Interviewer: What is the target, and where does the binder sit on it?

Designer: It is a sulfurtransferase of the TusA family, and the binder is a nanobody. The site combines a helical face with the neighbouring strands and a loop.

Interviewer: The target sequence is: MEKINCLGEICPIPIIHLQKQIHKIQNGEVIMIITDHSCTLSSIKDFCKKHTFSYQSEEVITGVWEIEVYKTL

The starting nanobody is: EVQLVESGGGLVQAGGSLRLSCAASGFISDDNDTYWYRQAPGKEREWVAAILDDGFTAYADSVKGRFTISRDNSKNTVYLQMNSLKPEDTAVYYCNVVEQIEVYGKDTYWGQGTQVTVSS

Backbone model:
């Protein structure tokens, strides 16, 4: 699972990193985004809807989310 | 120590063009991402364009088709070509370089900014 450190990055920077990974996700790879900005959750939701991907988020400590993005099957 | 210097800003009439440069001094690894941001008076800083370590580029919707980001690794410099400039593009433009060290570690560098003023 590839992890992308987006701590300190505001929207839409995490989405730029996901856009780069679309082909990997389509091939069945899981990409994790690590963020401390809650607006990233909404952005990832929209990104997944657009590309028919799924996500699962976890607030691992207060204010920090780990968000797994993967191909919907 | 890495220092970033933006240049190429200035005053231009609407419809004109400018090319901004972000030159890095010192050593920067090839695994850097470079971003352009801008901040108009009284507004929050906003993202404008990105060029990632592998050459992937992305743009804010407000500048798509008008701005082009590029990199010259031989000069350690990233450029922002700004065409068809509008008064709404008036802002201080900042470059931001991010080097990924490990999963949770990264080095972040900011320039001091360069002023772009577009007159109507």
């Amino acid at each position: 699972m590839e992890k992308i450190n987006c701590l300190g990055e505001i929207c839409p920077i995490p989405i730029i990193h996901l856009q780069k990974q679309i082909h990997k996700i389509q091939n069945g790879e899981v990409i994790m985004i690590i963020t401390d900005h809650s607006c990233t959750l909404s952005s990832i939701k929209d990104f997944c809807k657009k590309h028919t991907f799924s996500y699962q988020s976890e607030e691992v400590i207060t204010g920090v989310w780990e968000i797994e993005v993967y191909k919907t099957l | 120590e890495v220092q970033l210097v933006e240049s190429g800003g200035g005053l231009v009439q609407a419809g004109g063009s400018l090319r901004l440069s972000c030159a890095a001094s010192g050593f920067i690894s090839d695994d850097n991402d470079t971003y352009w941001y801008r901040q108009a008076p009284g507004k929050e800083r906003e993202w404008v364009a990105a060029i990632l370590d592998d050459g992937f580029t992305a743009y804010a919707d407000s500048v798509k088709g008008r701005f082009t980001i590029s990199r010259d690794n031989s000069k350690n410099t990233v450029y922002l070509q700004m065409n068809s400039l509008k008064p709404e593009d008036t802002a201080v433009y900042y470059c931001n370089v991010v080097e990924q060290i490990e999963v949770y570690g990264k080095d972040t560098y900011w320039g001091q900014g360069t002023q772009v003023t577009v007159s109507s």

With each chain numbered sequentially, which residues make up the site?

Designer: The target's helix contributes Pro12, Ile13, Ile16, His17, Gln19 and Lys20. Its strands supply Lys3, Asn5, Ile34 and Glu66, and the loop adds Cys6, Leu7, Glu9 and Ile10. The nanobody's CDR1, CDR2 and framework meet the helix, while CDR3 reaches the strands and loop. All structures and outcomes here are computed predictions, and none has been measured.

Interviewer: Each mutant is compared with the parent, meaning the best design so far. What happens with Asp53 to Gly in the binder's CDR2?

Designer: The change is predicted to be neutral, so the parent stays. Asp53 forms a salt bridge with the target's Lys20, whereas glycine holds no lasting contact. The binder's Leu52 also loses touch with Lys20, and its Lys106 drops a hydrogen bond to the backbone of target Asn5. The salt bridge seems dispensable, perhaps because water competes well for exposed charges.

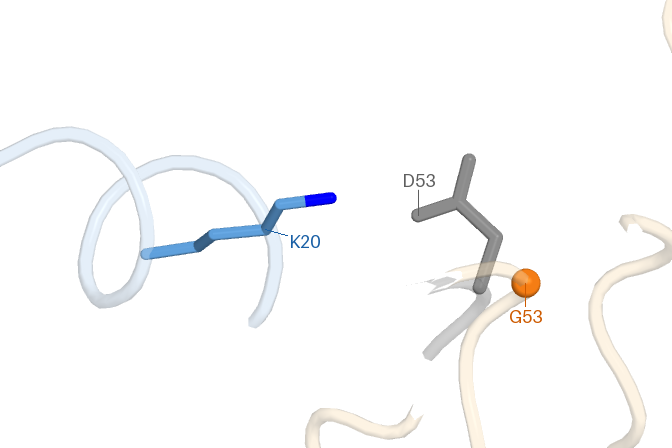
Asp53 to Gly near Lys20, with the old side chain in gray, the new one in orange and target residues in blue. The close-ups each come from a single predicted structure, whose polar contacts are dashed; the text follows the consensus of the predictions, so the two can differ.

Interviewer: And Lys106 to Leu, in CDR3?

Designer: Computed binding goes down. Lysine lies against the target's Asn5, hydrogen bonds to the backbone of Asn5 and Leu7, and pairs with Glu9. Leucine's side chain offers neither a charge nor a hydrogen bond donor, which probably explains the loss. The model cannot place this mutant reliably, so its contacts are unknown.

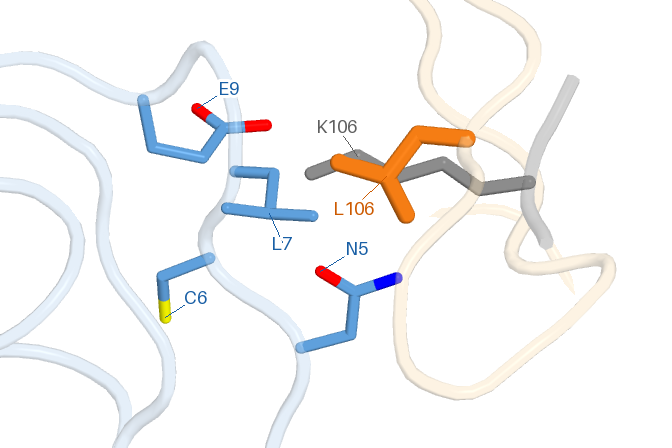
Lys106 to Leu beside the target's Asn5, Cys6, Leu7 and Glu9.

Interviewer: What about Ala58 to Phe, in CDR2?

Designer: It ranks worse. Alanine's methyl group rests on Ile16 of the target helix. With phenylalanine there is no trustworthy pose to inspect, but a reasonable inference is that the ring is too bulky for the space.

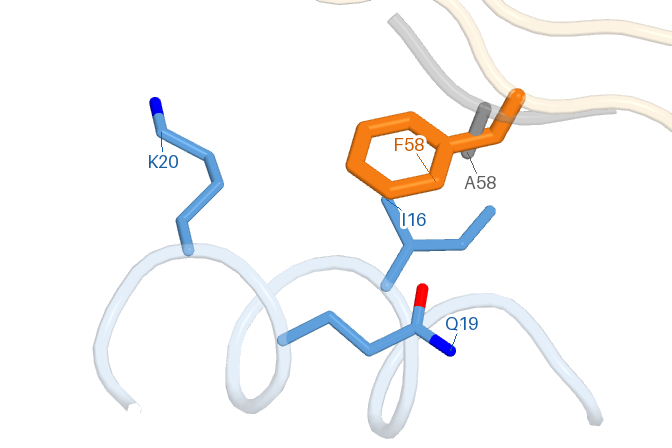
Ala58 to Phe near the target's Ile16, Gln19 and Lys20.

Interviewer: Suppose Asp33 to Glu and Tyr35 to Lys in CDR1 come together with Phe56 to Val in CDR2.

Designer: That mutant is inferior by the score, and its placement is uncertain. In the parent, Asp33 only grazes the target's His17, Tyr35 covers Ile13 and hydrogen bonds to His17, and Phe56 spans Ile16, Gln19 and Lys20. Taking two aromatic rings off the helix could be costly, though the three changes cannot be judged separately.

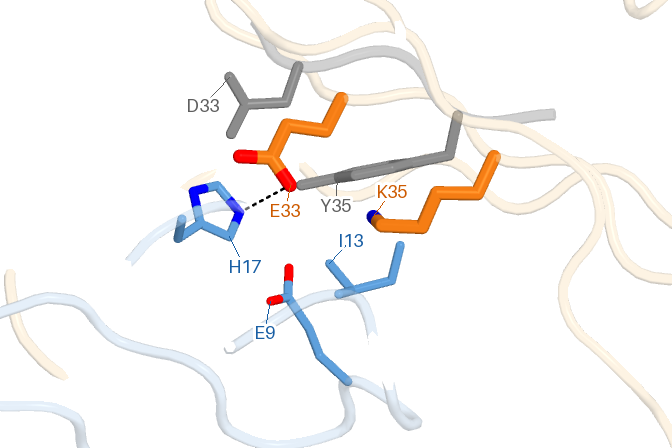
Tyr35 to Lys and Asp33 to Glu, with the target's Glu9, Ile13 and His17.

Interviewer: How does Gly105 to Arg fare, in CDR3?

Designer: It is predicted to be beneficial, and the mutant becomes the parent. Both glycine and arginine merely brush the target's Asn5, so contacts don't explain the gain. Replacing a flexible glycine might steady the loop, but that is conjecture.

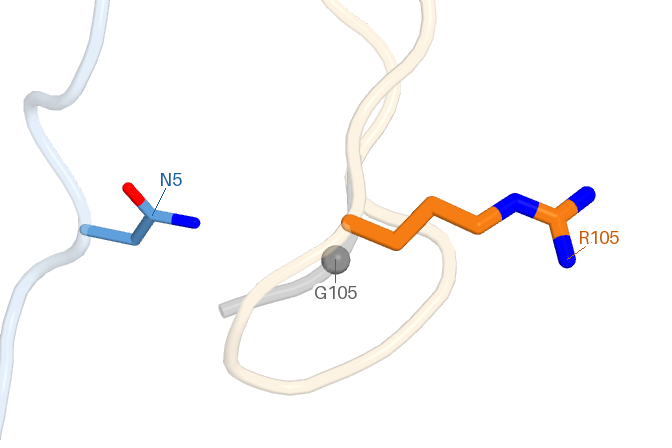
Gly105 to Arg next to the target's Asn5.

Interviewer: With Arg105 in place, what does Tyr35 to Asp do?

Designer: Computed binding falls sharply, and the model finds no dependable pose. Tyrosine serves two neighbours on the target, giving Ile13 a nonpolar ring and His17 a hydrogen bond. Aspartate is much shorter and would bring a charge close to the isoleucine, so it probably cannot fill both roles.

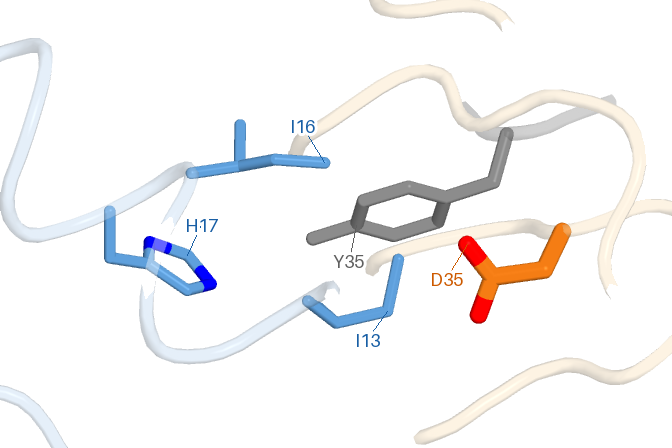
Tyr35 to Asp facing the target's Ile13, Ile16 and His17.

Interviewer: What if Lys106 goes to Phe?

Designer: By the model, it is far less likely to bind. Its pose is unresolved, but a phenyl ring cannot reproduce lysine's salt bridge to the target's Glu9 or donate hydrogen bonds to the backbone at Asn5 and Leu7. Together with the leucine result, this suggests that the spot needs polar bonding more than hydrophobic bulk.

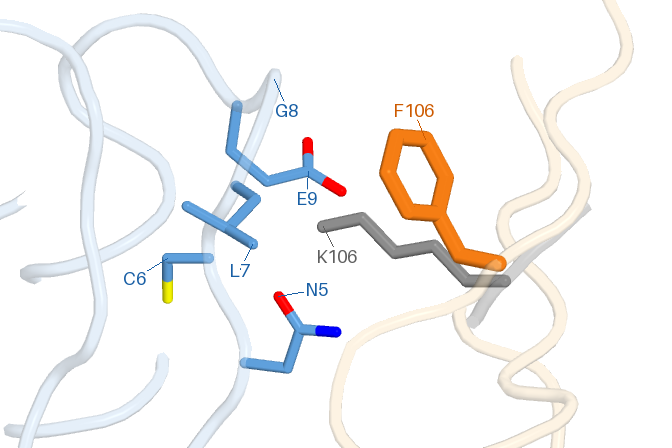
Lys106 to Phe, laid onto the parent's pose, beside target residues Asn5 through Glu9.

Interviewer: And Gln100 to Tyr, also in CDR3?

Designer: This one ranks far better and is carried forward. Glutamine makes only glancing contact with the target's Asn5, while tyrosine settles against it. The binder's Lys106 also gains a contact with target Leu7. The tyrosine may both add contact area and help seat the rest of CDR3.

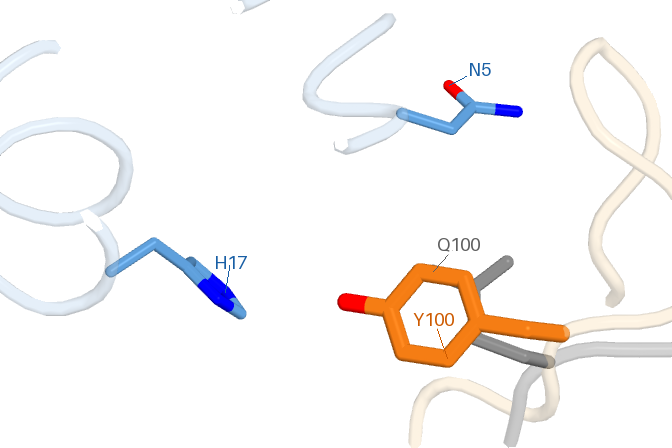
Gln100 to Tyr, with the target's Asn5 and His17.

Interviewer: What comes of combining Tyr35 to Met, Phe56 to Thr and Tyr104 to Leu?

Designer: The combination is predicted to be strongly deleterious. Met35 still touches the target's Ile13 but lacks the hydrogen bond to His17. Thr56 hardly reaches Lys20, where phenylalanine covers both it and Gln19. In CDR3, Tyr104 lies on Ile34 and hydrogen bonds to Glu66, whereas leucine just skims Leu7.

The interface shifts elsewhere too. Binder Ala50 leaves Ile16, and Leu52 and Asp53 lose Lys20. Binder Val98 meets Glu9, and Asp33 gains a hydrogen bond to His17 but sits near the like charge of Glu9. With three rings gone at once, no single change can take the blame.

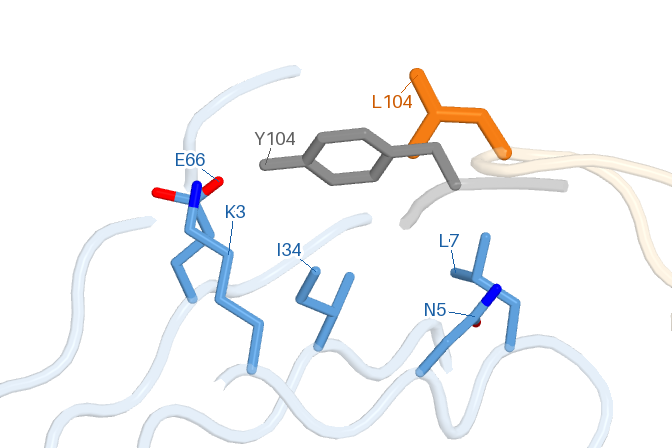
Tyr104 to Leu among the target's Lys3, Asn5, Leu7, Ile34 and Glu66.

Interviewer: How about Asp53 to Glu, Val103 to Ala and Tyr104 to Trp?

Designer: That ranks much worse. Glu53 preserves the salt bridge with the target's Lys20. Val103 touches Lys3 and makes a backbone hydrogen bond to Asn5, but alanine keeps neither. Trp104 contacts Ile34 and Asn5 without bonding to Glu66. The binder's Tyr100 and Lys106 also lose their packing against Asn5, and Lys106 against Leu7. The lost contacts cluster in CDR3, which points to the two changes there without isolating either.

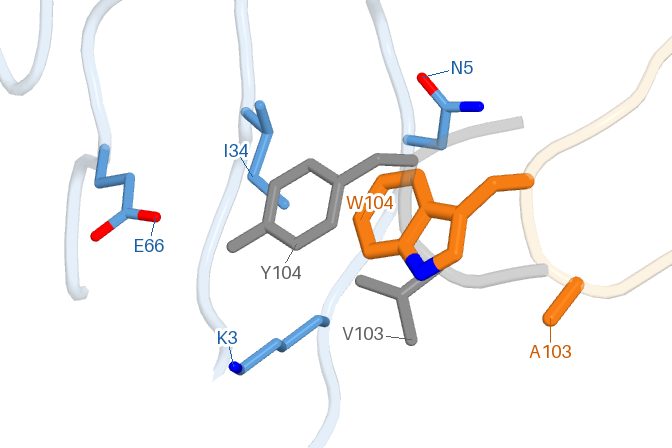
Tyr104 to Trp and Val103 to Ala, with the target's Lys3, Asn5, Ile34 and Glu66.

Interviewer: Take Val103 to Trp, Tyr104 to Thr and Lys106 to Asn together.

Designer: Computed binding drops steeply, and no reliable pose emerges. In the parent, these residues hold the target from Lys3 to Glu9, along with Ile34 and Glu66. Tryptophan may crowd the valine's place, threonine is probably too short to reach Glu66, and asparagine has no charge to pair with Glu9. Any of these could contribute.

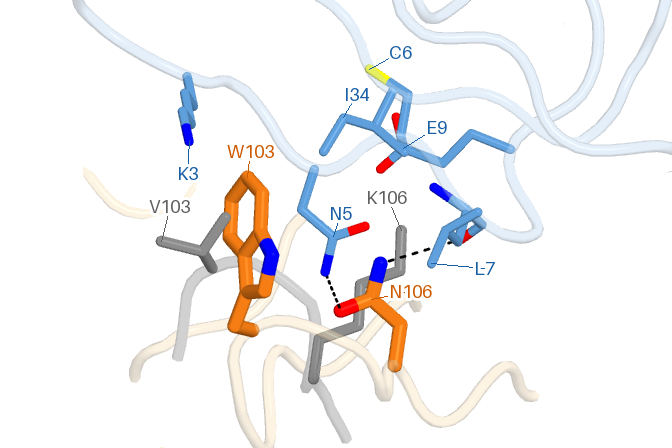
Val103 to Trp and Lys106 to Asn near the target's Lys3, Asn5, Leu7, Glu9 and Ile34.

Interviewer: What about Asp54 to Gly in CDR2, with Glu99 to Thr and Asp107 to Asn in CDR3?

Designer: The mutant is superior by the score, and all three changes enter the parent. Glycine gives up Asp54's packing and salt bridge with the target's Lys20, while binder Asp53 trades its own salt bridge for a backbone hydrogen bond to that lysine. Positions 99 and 107 have no steady target contact before or after.

The contacts offer no clear explanation. Shedding three negative charges might help near the target's Glu9 and Glu66, or glycine might ease the CDR2 turn, but the credit belongs to the set.

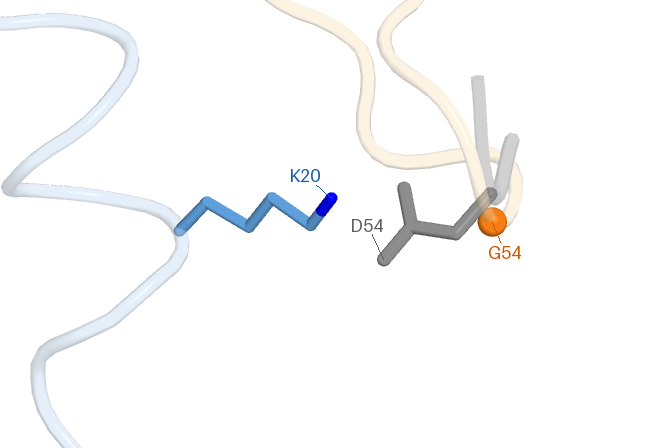
Asp54 to Gly beside the target's Lys20.

Interviewer: What is the effect of Tyr100 to Phe?

Designer: It is less likely to bind, by the model, so tyrosine stays. Both rings lie against the target's Asn5, and they differ only by a hydroxyl group. That group appears to matter, although no hydrogen bond to the target accounts for it.

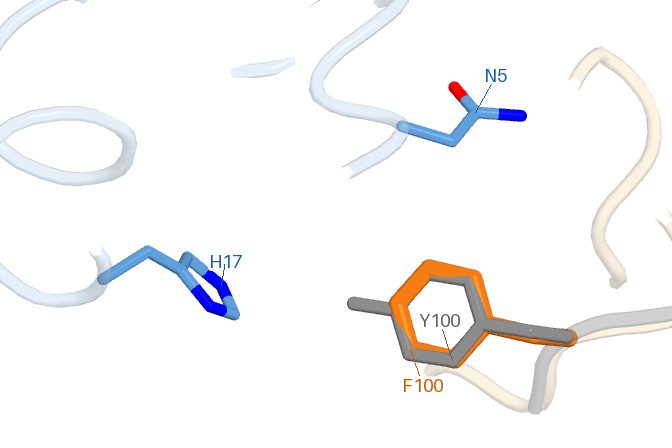
Tyr100 to Phe, with the target's Asn5 and His17.

Interviewer: And Asp33 to Gln, Tyr100 to Gln and Lys106 to Arg as one mutant?

Designer: It is far inferior by the score. Gln33 makes fuller contact with the target's His17, Gln100 still lies against Asn5, and binder Asp53 regains its salt bridge to Lys20. Arg106 leans on Glu9 and keeps both that salt bridge and the hydrogen bond to Leu7's backbone, but it loses the bond to Asn5 and the packing against Asn5 and Leu7. Since this mutant also undoes the favorable Tyr100 change, it cannot tell us how arginine would fare alone.

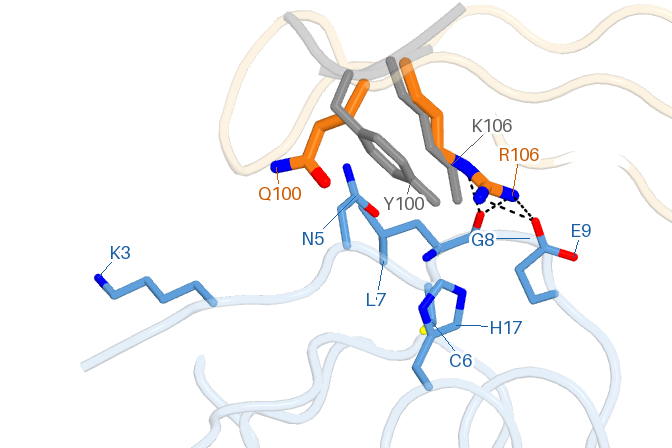
Lys106 to Arg and Tyr100 to Gln near the target's Lys3, Asn5, Leu7, Glu9 and His17.

Interviewer: What does Phe56 to Ser do by itself?

Designer: It is predicted to be highly deleterious, with no convincing pose. Phenylalanine spreads across the target's Ile16, Gln19 and Lys20, whose side chains all offer some nonpolar surface. Small, polar serine probably leaves that patch uncovered. The valine and threonine mutants fit this reading, though they carry other changes.

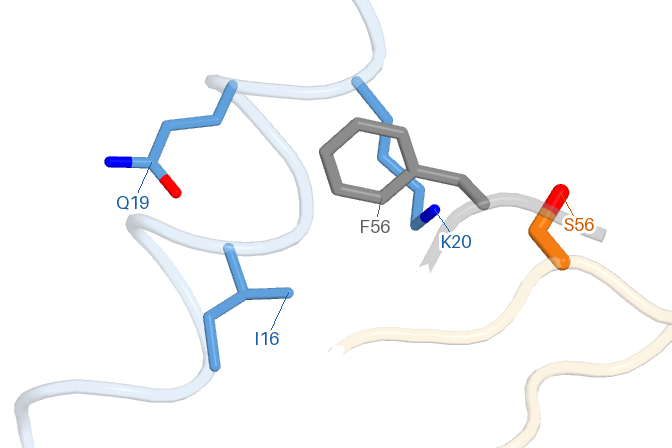
Phe56 to Ser facing the target's Ile16, Gln19 and Lys20.

Interviewer: How does Asp33 to His turn out?

Designer: Computed binding goes down a long way. Histidine presses against the target's His17, which aspartate scarcely touches, so added contact does not explain the result and is no guarantee of a gain. A larger side chain may disturb the local fit. That would agree with the glutamate and glutamine mutants, though neither isolates this position.

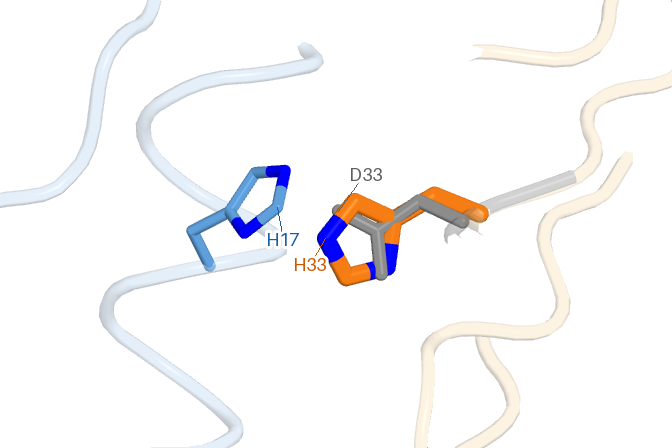
Asp33 to His next to the target's His17.

Interviewer: And Arg105 to Asn?

Designer: It ranks about the same, and the parent keeps arginine. Either residue makes only marginal contact with the target's Asn5. The earlier gain over glycine therefore seems not to depend on a positive charge here.

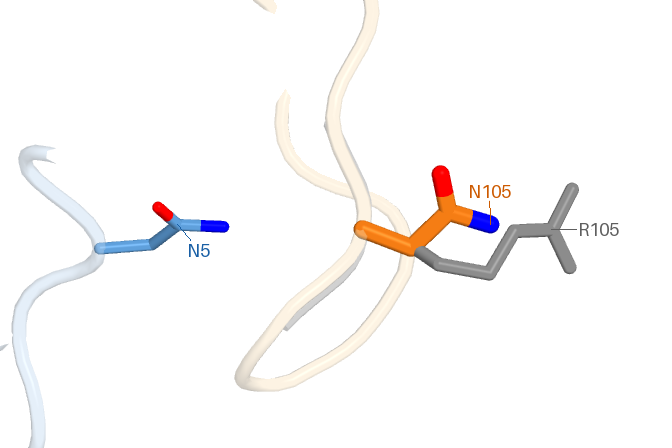
Arg105 to Asn beside the target's Asn5.

Interviewer: Which design is best overall?

Designer: The one carrying Asp54 to Gly, Glu99 to Thr, Gln100 to Tyr, Gly105 to Arg and Asp107 to Asn. It ranks far better than the start, and its predicted interface is confident.

Its sequence is: EVQLVESGGGLVQAGGSLRLSCAASGFISDDNDTYWYRQAPGKEREWVAAILDGGFTAYADSVKGRFTISRDNSKNTVYLQMNSLKPEDTAVYYCNVVTYIEVYRKNTYWGQGTQVTVSS

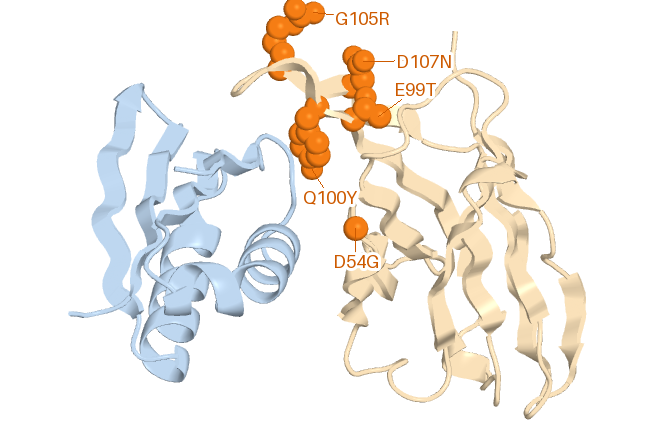
The final complex, with the target in pale blue, the binder in pale orange and side chains that differ from the start as orange spheres.

Interviewer: So what does this target want from a binder?

Designer: On the helix, the predictions favor aromatic cover: binder Tyr35 against Ile13 with a hydrogen bond to His17, and Phe56 across Ile16, Gln19 and Lys20. Binder Trp47, Ala50, Leu52 and Ala58 complete the nonpolar surface around Ile16, and Tyr37 meets Ile10. Of those five, only position 58 is varied, and there small is preferred.

Along the strands and loop, they favor Tyr100 against the target's Asn5 and Lys106 bonding to the backbone and Glu9. Val103, by Lys3 and Asn5, and Tyr104, by Ile34 and Glu66, also look worth keeping, though that evidence comes from combined changes. Position 105 does as well with asparagine as with arginine, and salt bridges to Lys20 appear optional.

The predictions argue against hydrophobic replacements for Lys106, small polar residues at 35 or 56, extra bulk at 33 or 58, and removing the hydroxyl from Tyr100.